# Antibody Fv mutants against hbmJ

The target was methoxymalonate biosynthesis protein hbmJ from Actinomycetes.

Target sequence: MTIEQETGEAVATPAGIEEQLVSYLEERTKARVTPDQDLFRSGVVSSMFAMELIVYLEKEYQVSIAGGDLKLDNFRSVAAMTSLLLRLRGSSDAVGDA

Starting Fv, with heavy (HC) and light (LC) chains each numbered sequentially: VH: QVQLVQSGAEVKKPGASVKVSCKASGYTFTGYIIHWVRQAPGQGLEWVGWIILGDGRTFYAQKFRGRVTMTRDTSISTAYMELSRLRSDDTAVYYCARDPQEGVLILNYFDPWGRGTLVTVSS VL: QAVLTQPPSVSGAPGQRVTISCTGSSSNIGAGYDVHWYQQLPGTAPKLLIYENNELPSGVPDRFSGSKSGTSASLAITGLQAEDEADYYCQSADDSNGGPVFGGGTQLTVL

Backbone model:
């Protein structure tokens, strides 16, 4: 389905989001990253780098990350960030499906 | 090493406001996130909200939105919680507590805690 | 009405093992959020006892331990001592509230 790829979102699918985030993190950190890896305990992401990561996610995926969404659990792994982004995108698009 | 020193006990009448302070010391940077948690006499713990000391962003529990304001003065490393339109069921010990993660990410657990500030609301 | 459910009280004799349960739901512990535990001695502030399910802060003896499975968590205390008599609270995060949620507390009595 070519239309969903053209909607102006950077990535439409969970697997696509995970691949993009793994690629971004590996480029920025020069470390191997897997989707379930704990990024903070492994040292891949420092608390100082987390600010840059939030800005990247907001810009790349056209979402706002504020309030209760700022909990570290949402950024602990690529899988967690993917789930966060899907929830935020679903909220902004469309609570209208319900 | 990290210490949270809170202001003294307060007695207030219904309808008044109270402002409690929490001074942080022993930290090396401005990245603290301070939570406020209260405990009514003989009751459990109830989260009120948090403030990021570095930039002043806040997030309040829904129960307190519209009545609570959290602020800070970064020059003296002090957080404040003000609760307005006090009712008798606001009588509690109000604790400040540090979220251990520096920066803007919230870990949502607490170490250390202040000793608490008793606020008594009676008519 | 605490979000997380704990027994109101437990008791044990010196030297025994006791456990304190903490039951949540799919919006908190079941969503994968960590569980933390606090000890509150009479007249004092709570003190962090266990963080991130099973981690001990410096100065907490290893006879305290924690675990998490499914939607529930458990605090275990072995070699029970008189100074362990306190209130114990579990705590997690919650999607519905967007922040920390507590158990109702468990009063531990050492007989």
């Amino acid at each position: 389905m070519t239309i969903e790829q053209e909607t102006g979102e950077a990535v439409a699918t969970p697997a696509g989001i995970e691949e993009q985030l793994v690629s971004y993190l590996e480029e920025r950190t020069k470390a191997r990253v897997t989707p379930d890896q704990d990024l903070f305990r492994s040292g891949v992401v420092s608390s100082m780098f987390a600010m840059e990561l939030i800005v990247y996610l907001e810009k790349e995926y056209q979402v706002s990350i504020a309030g209760g969404d700022l909990k570290l659990d949402n950024f602990r792994s690529v899988a967690a960030m993917t789930s966060l982004l899907l929830r935020l995108r679903g909220s902004s698009d469309a609570v209208g499906d319900a | 090493q990290v210490q949270l020193v809170q202001s003294g006990a307060e007695v207030k009448k219904p309808g008044a406001s109270v402002k409690v302070s929490c001074k942080a010391s022993g930290y090396t940077f401005t990245g603290y996130i301070i939570h406020w948690v209260r405990q009514a006499p003989g009751q459990g713990l109830e989260w009120v909200g948090w403030i990021i000391l570095g930039d002043g962003r806040t997030f309040y529990a829904q129960k307190f939105r519209g009545r609570v304001t959290m602020t800070r003065d970064t020059s003296i490393s002090t957080a404040y919680m003000e609760l307005s339109r006090l009712r008798s069921d606001d009588t509690a010990v109000y604790y400040c507590a540090r979220d251990p993660q520096e920066g803007v990410l919230i870990l949502n657990y607490f170490d250390p805690w202040g000793r608490g500030t008793l606020v008594t609301v009676s008519s | 009405q605490a979000v997380l459910t704990q027994p109101p009280s437990v008791s044990g004799a010196p030297g025994q093992r006791v456990t304190i349960s903490c039951t949540g739901s799919s919006s908190n512990i079941g969503a994968g959020y960590d569980v933390h535990w606090y000890q509150q001695l009479p007249g004092t502030a709570p003190k962090l006892l266990i963080y991130e399910n099973n981690e001990l802060p410096s100065g907490v003896p290893d006879r305290f331990s924690g675990s998490k499975s499914g939607t529930s968590a458990s605090l275990a205390i072995t070699g029970l001592q008189a100074e362990d008599e306190a209130d114990y609270y579990c705590q997690s995060a919650d999607d519905s509230n967007g922040g920390p949620v507590f158990g109702g507390g468990t009063q531990l009595t050492v007989l």

All structures and binding outcomes were computed, and none were measured.

## 1. LC E52D

LC E52, in CDR-L2, only grazed target R41. Against the starting design, the predicted outcome for E52D was a wash, so the start remained the current lead. The mutant could not be placed reliably on the target, but keeping the negative charge may have made the shorter side chain tolerable.

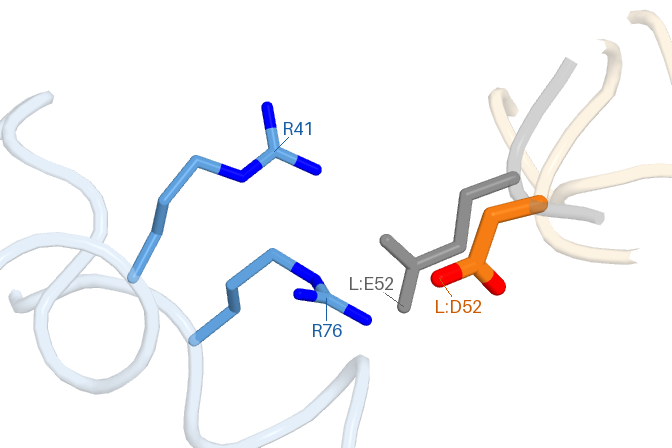
LC E52D with target R41 and R76, showing the old side chain in gray, the new one in orange and target residues in blue. In every panel, a dashed line is a polar contact in that particular model; only those that persist from model to model count as bonds in the text.

## 2. HC E102G

HC E102, in CDR-H3, made marginal contact with target S47. The glycine mutant was predicted to bind worse and was dropped. Its bound position was uncertain, and so faint a contact did not explain the loss. Removing the charge or loosening the loop may have mattered.

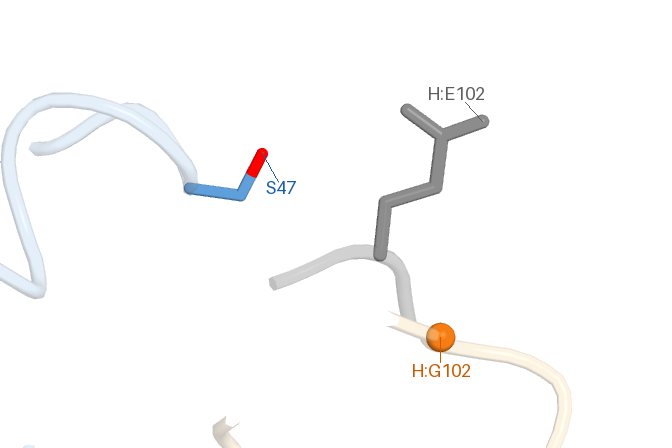
HC E102G with target S47.

## 3. HC L105D

HC L105, in CDR-H3, nestled against target F40, A50, I54, L72 and F75. For L105D, predicted binding was lower, and leucine stayed. No dependable complex emerged, but burying a carboxylate among these nonpolar helix residues would probably be costly.

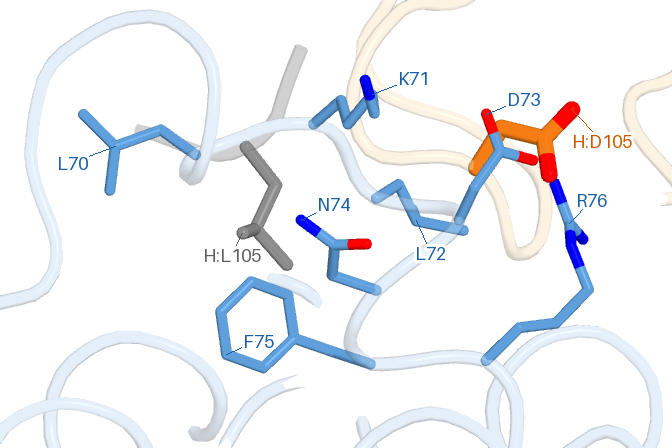
HC L105D laid onto the current lead's pose, with target residues L70 through R76.

## 4. HC F59Q

HC F59, in CDR-H2, lay against target G67 and G68. The computed effect of F59Q on binding was negative, and it was discarded. Its contacts were unresolved. Glycines leave the backbone exposed, and a flat ring likely covered that surface better than a flexible, polar glutamine.

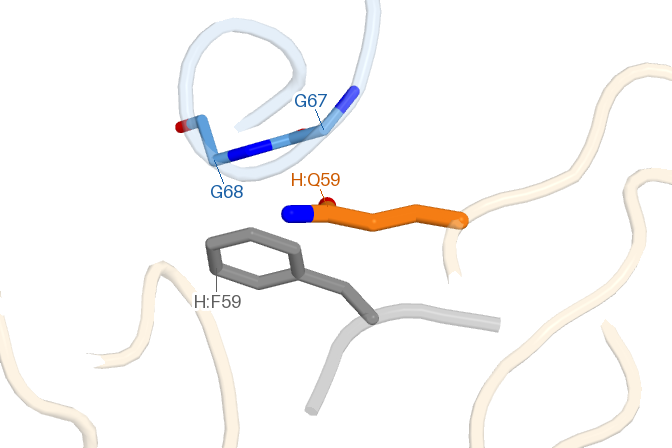
HC F59Q with target G67 and G68.

## 5. HC L105W + LC Y33R

HC L105 occupied the target's hydrophobic patch, while LC Y33, in CDR-L1, hydrogen-bonded to target K71 and rested against K71 and D73. With both mutations introduced, predicted affinity fell, and neither was kept. The model gave no trustworthy placement. Tryptophan may have been too bulky, or arginine repelled by K71, but their effects could not be separated.

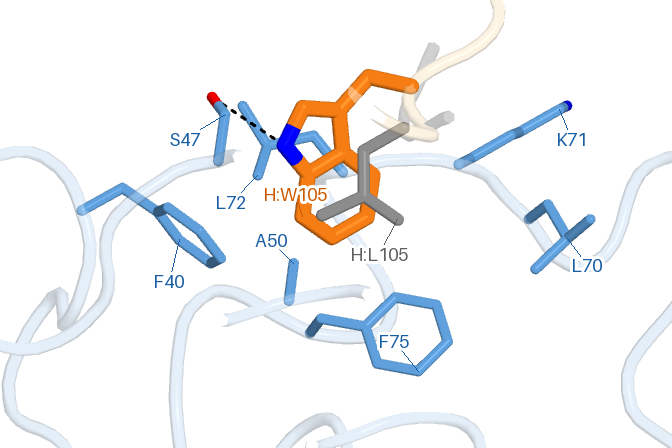
HC L105W with target residues including F40, A50, L72 and F75.

## 6. HC V104L

HC V104, in CDR-H3, touched target M51. With V104L in place, the binder was predicted to underperform the current lead, so valine stayed. The new geometry was unclear. Since leucine is also hydrophobic, its extra length or different branching was the likelier problem.

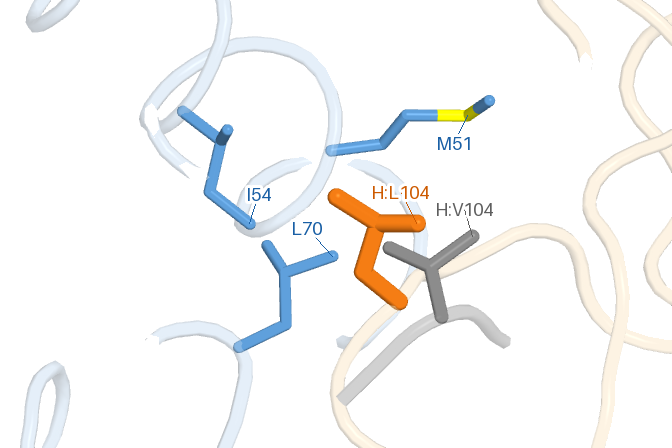
HC V104L with target M51, I54 and L70.

## 7. HC V104R

Arginine replaced the same valine beside target M51. The predicted outcome for V104R was a loss, and it was set aside. This mutant also lacked a reliable pose. Together with V104L, it suggested a preference for a compact nonpolar side chain.

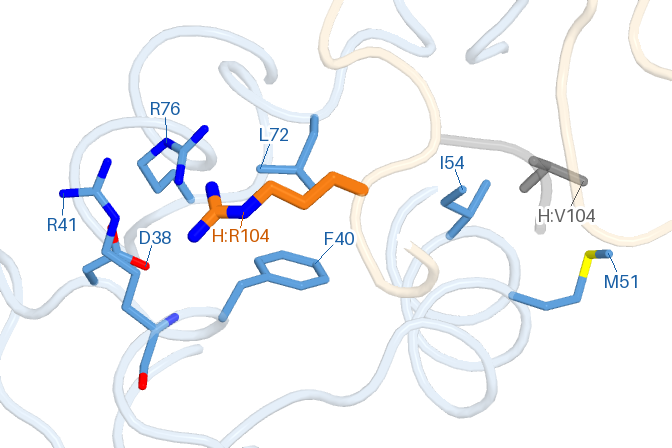
HC V104R laid onto the current lead's pose, with target residues including F40, R41, M51 and I54.

## 8. LC Y33K

Lysine replaced LC Y33, the ring contacting target K71 and D73. This mutant was modelled as a weaker binder and was not kept. Its contacts could not be assigned, but losing the ring and putting a positive charge beside K71 plausibly outweighed any attraction to D73.

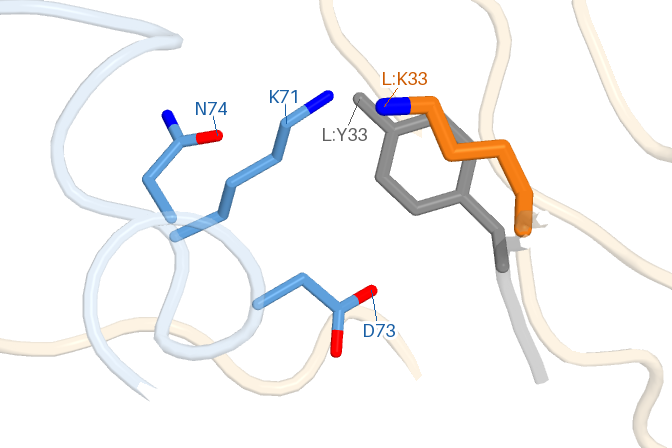
LC Y33K with target K71, D73 and N74.

## 9. LC D94S

LC D94, in CDR-L3, scarcely reached target K71. For D94S, predicted binding was steady, and the current lead was unchanged. The mutant's placement was uncertain. This aspartate was probably dispensable because its neighbor, LC D95, supplied the salt bridge to K71.

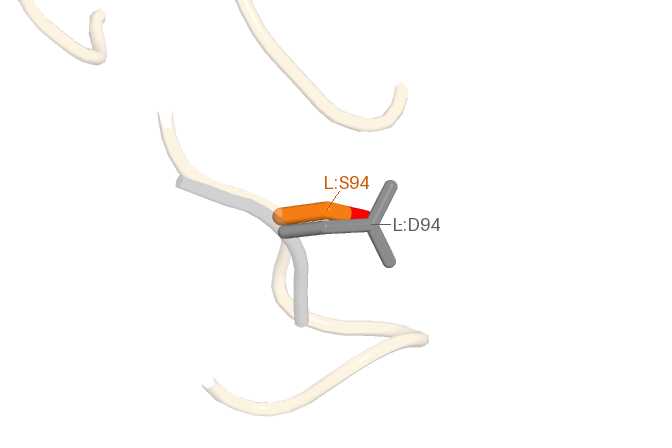
LC D94S, with no target residue close enough to draw.

## 10. HC I106V + LC A93F

HC I106, in CDR-H3, formed backbone-to-backbone hydrogen bonds with target L70 and L72 and leaned on L70. LC A93, in CDR-L3, had no consistent target contact. The predicted effect of the pair was positive, and this mutant became the current lead.

HC V106 kept the hydrogen bonds but gave up the packing against L70, which HC L105 picked up. LC F93 now lay against target K71. A ring covering the lysine's hydrocarbon stem may have helped, although neither mutation was tested alone.

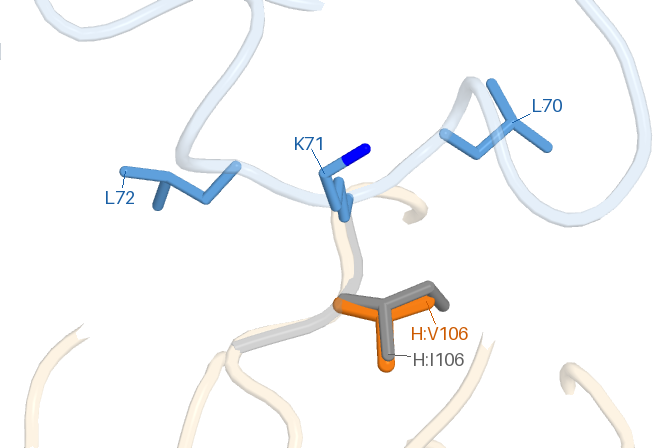
HC I106V with target L70, K71 and L72.

## 11. HC G54I

HC G54, in CDR-H2, made no lasting contact with the target. With G54I introduced, predicted affinity rose, and the mutation was carried forward. Isoleucine made no lasting contact either, so the contacts did not explain the gain. It may have stabilized the loop.

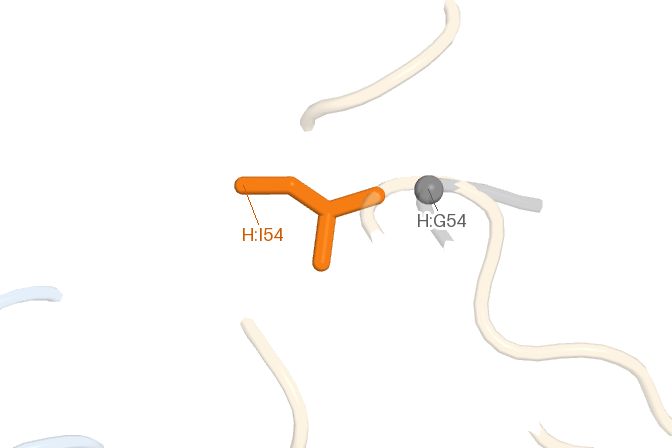
HC G54I, with no target residue close enough to draw.

## 12. HC F59T + HC L105I

HC F59 covered target G67 and G68, and HC L105 met target F40, A50, I54, L70, L72 and F75. With both mutations in place, the binder was predicted to fall far short of the current lead, and both were rejected. No convincing complex was obtained. Losing the ring and reshaping the leucine could each have hurt, in unknown proportions.

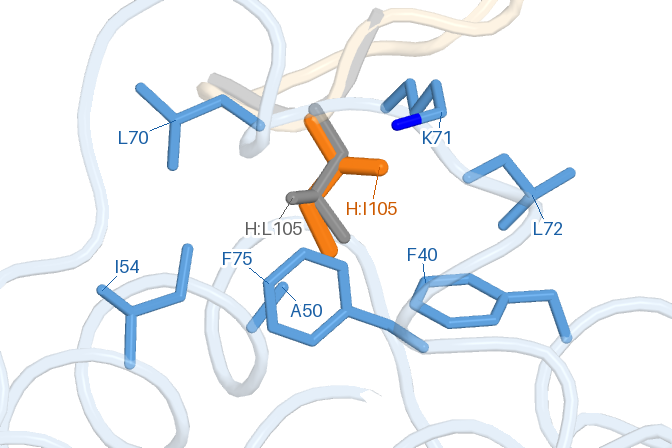
HC L105I with target residues including F40, I54, L70, L72 and F75.

## 13. LC E52R

In the current lead, LC E52 formed a salt bridge with target R41. The predicted outcome for E52R was a large loss, so glutamate stayed. The new arginine sat close to R41, likely turning attraction into repulsion. That reading fitted the earlier tolerance of aspartate, which preserved the charge.

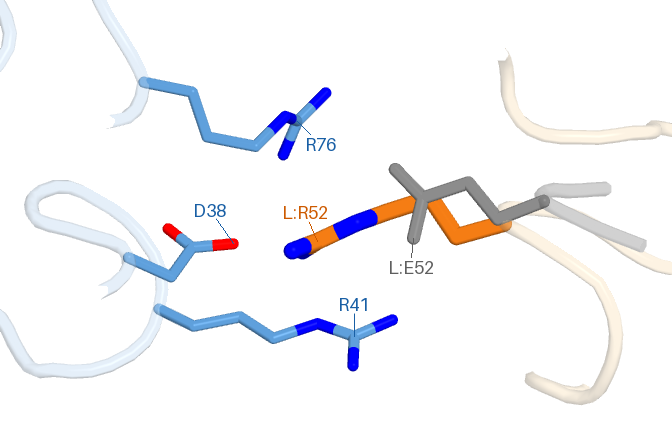
LC E52R with target D38, R41 and R76.

## 14. HC L107A

HC L107, in CDR-H3, pressed against target L72. The alanine mutant was predicted to bind far better and became the current lead. Alanine only brushed L72, but LC E52 gained a salt bridge with target R76. Trimming the side chain may have let the charged groups approach, more than repaying the lost packing.

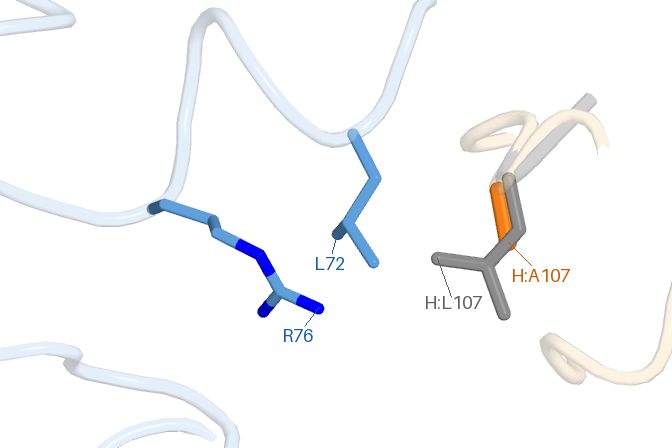
HC L107A with target L72 and R76.

## 15. HC E102T

HC E102 still only skimmed target S47. For E102T, predicted binding was lower, and it was dropped. Threonine gained a hydrogen bond to S47, but HC V106 lost the packing against target L70 that it had by then recovered. Since glycine also fared worse, glutamate's charge or its influence on loop shape may have mattered.

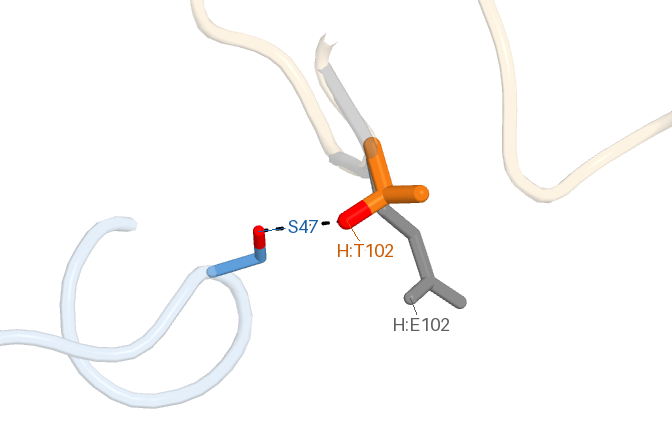
HC E102T with target S47.

## 16. HC Q101L + HC V106I

HC Q101, in CDR-H3, rested on target L72, while HC V106 hydrogen-bonded to the backbone of target L70 and L72 and packed against L70. The computed effect of the pair was strongly negative, and neither mutation was kept.

Both positions retained their contacts, and HC W50 and LC F93 gained contact with target G68. However, the salt bridge from LC E52 to target R76 disappeared. The binder may have shifted at that bridge's expense, though neither mutation could be singled out.

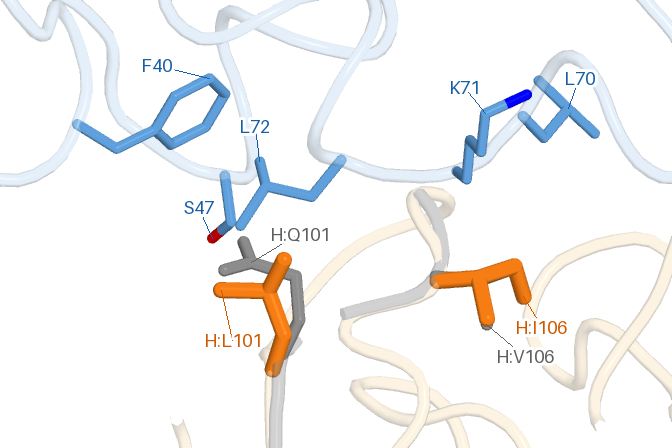
HC Q101L + HC V106I with target F40, S47, L70, K71 and L72.

## 17. HC G103Y + LC Y33H

HC G103, in CDR-H3, had no regular target contact, while LC Y33 hydrogen-bonded to target K71 and lay against K71 and D73. With both mutations introduced, predicted affinity fell, and the current lead stood.

HC Y103 reached target S47, M48 and M51, but LC H33 kept only the packing against K71. The salt bridges from LC E52 to target R76 and from LC D95 to K71 were lost. LC D34 came near the like-charged D73, and HC L105 traded target L70 for A50. The polar losses probably outweighed the added packing, whichever mutation caused them.

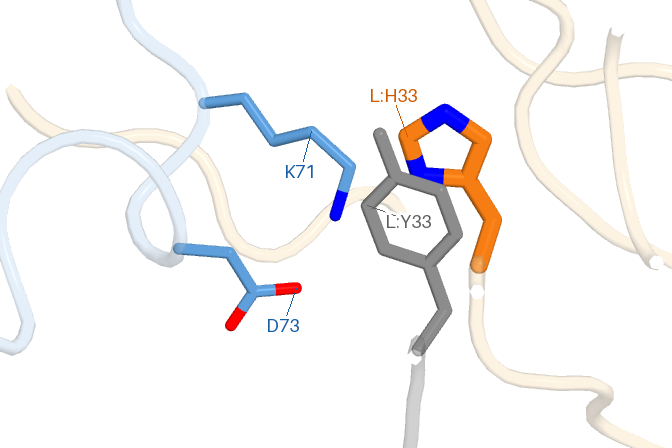
LC Y33H with target K71 and D73.

## Final design and target preferences

The best design carried HC G54I + HC I106V + HC L107A + LC A93F. It had a confidently modelled interface and was predicted to bind far better than the start.

Final sequence: VH: QVQLVQSGAEVKKPGASVKVSCKASGYTFTGYIIHWVRQAPGQGLEWVGWIILIDGRTFYAQKFRGRVTMTRDTSISTAYMELSRLRSDDTAVYYCARDPQEGVLVANYFDPWGRGTLVTVSS VL: QAVLTQPPSVSGAPGQRVTISCTGSSSNIGAGYDVHWYQQLPGTAPKLLIYENNELPSGVPDRFSGSKSGTSASLAITGLQAEDEADYYCQSFDDSNGGPVFGGGTQLTVL

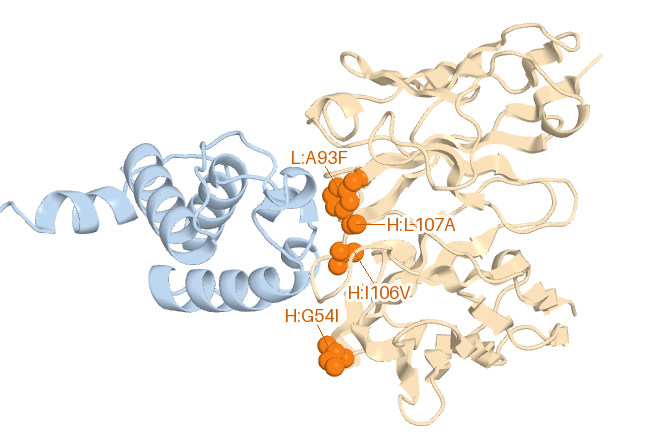
The final complex, with the target in pale blue, the binder in pale orange and side chains differing from the start as orange spheres.

The predictions favored a CDR-H3 with leucine at HC 105 against target F40, I54, L70, L72 and F75, flanked by compact side chains: valine at HC 104 on target M51, valine at HC 106 pairing with the target backbone, and alanine at HC 107. They also favored aromatic HC F59 over target G67 and G68, and isoleucine at HC 54 despite its lack of steady contact. On the light chain, the preferred arrangement was an acid at LC 52 facing target R41 and R76, with LC Y33, F93 and D95 surrounding target K71.

The predictions disfavored positive charge at LC 33 or 52, an acid at HC 105, longer side chains at HC 104, and replacing HC F59 or E102. Extra packing was not favored when it came with the loss of salt bridges to the target.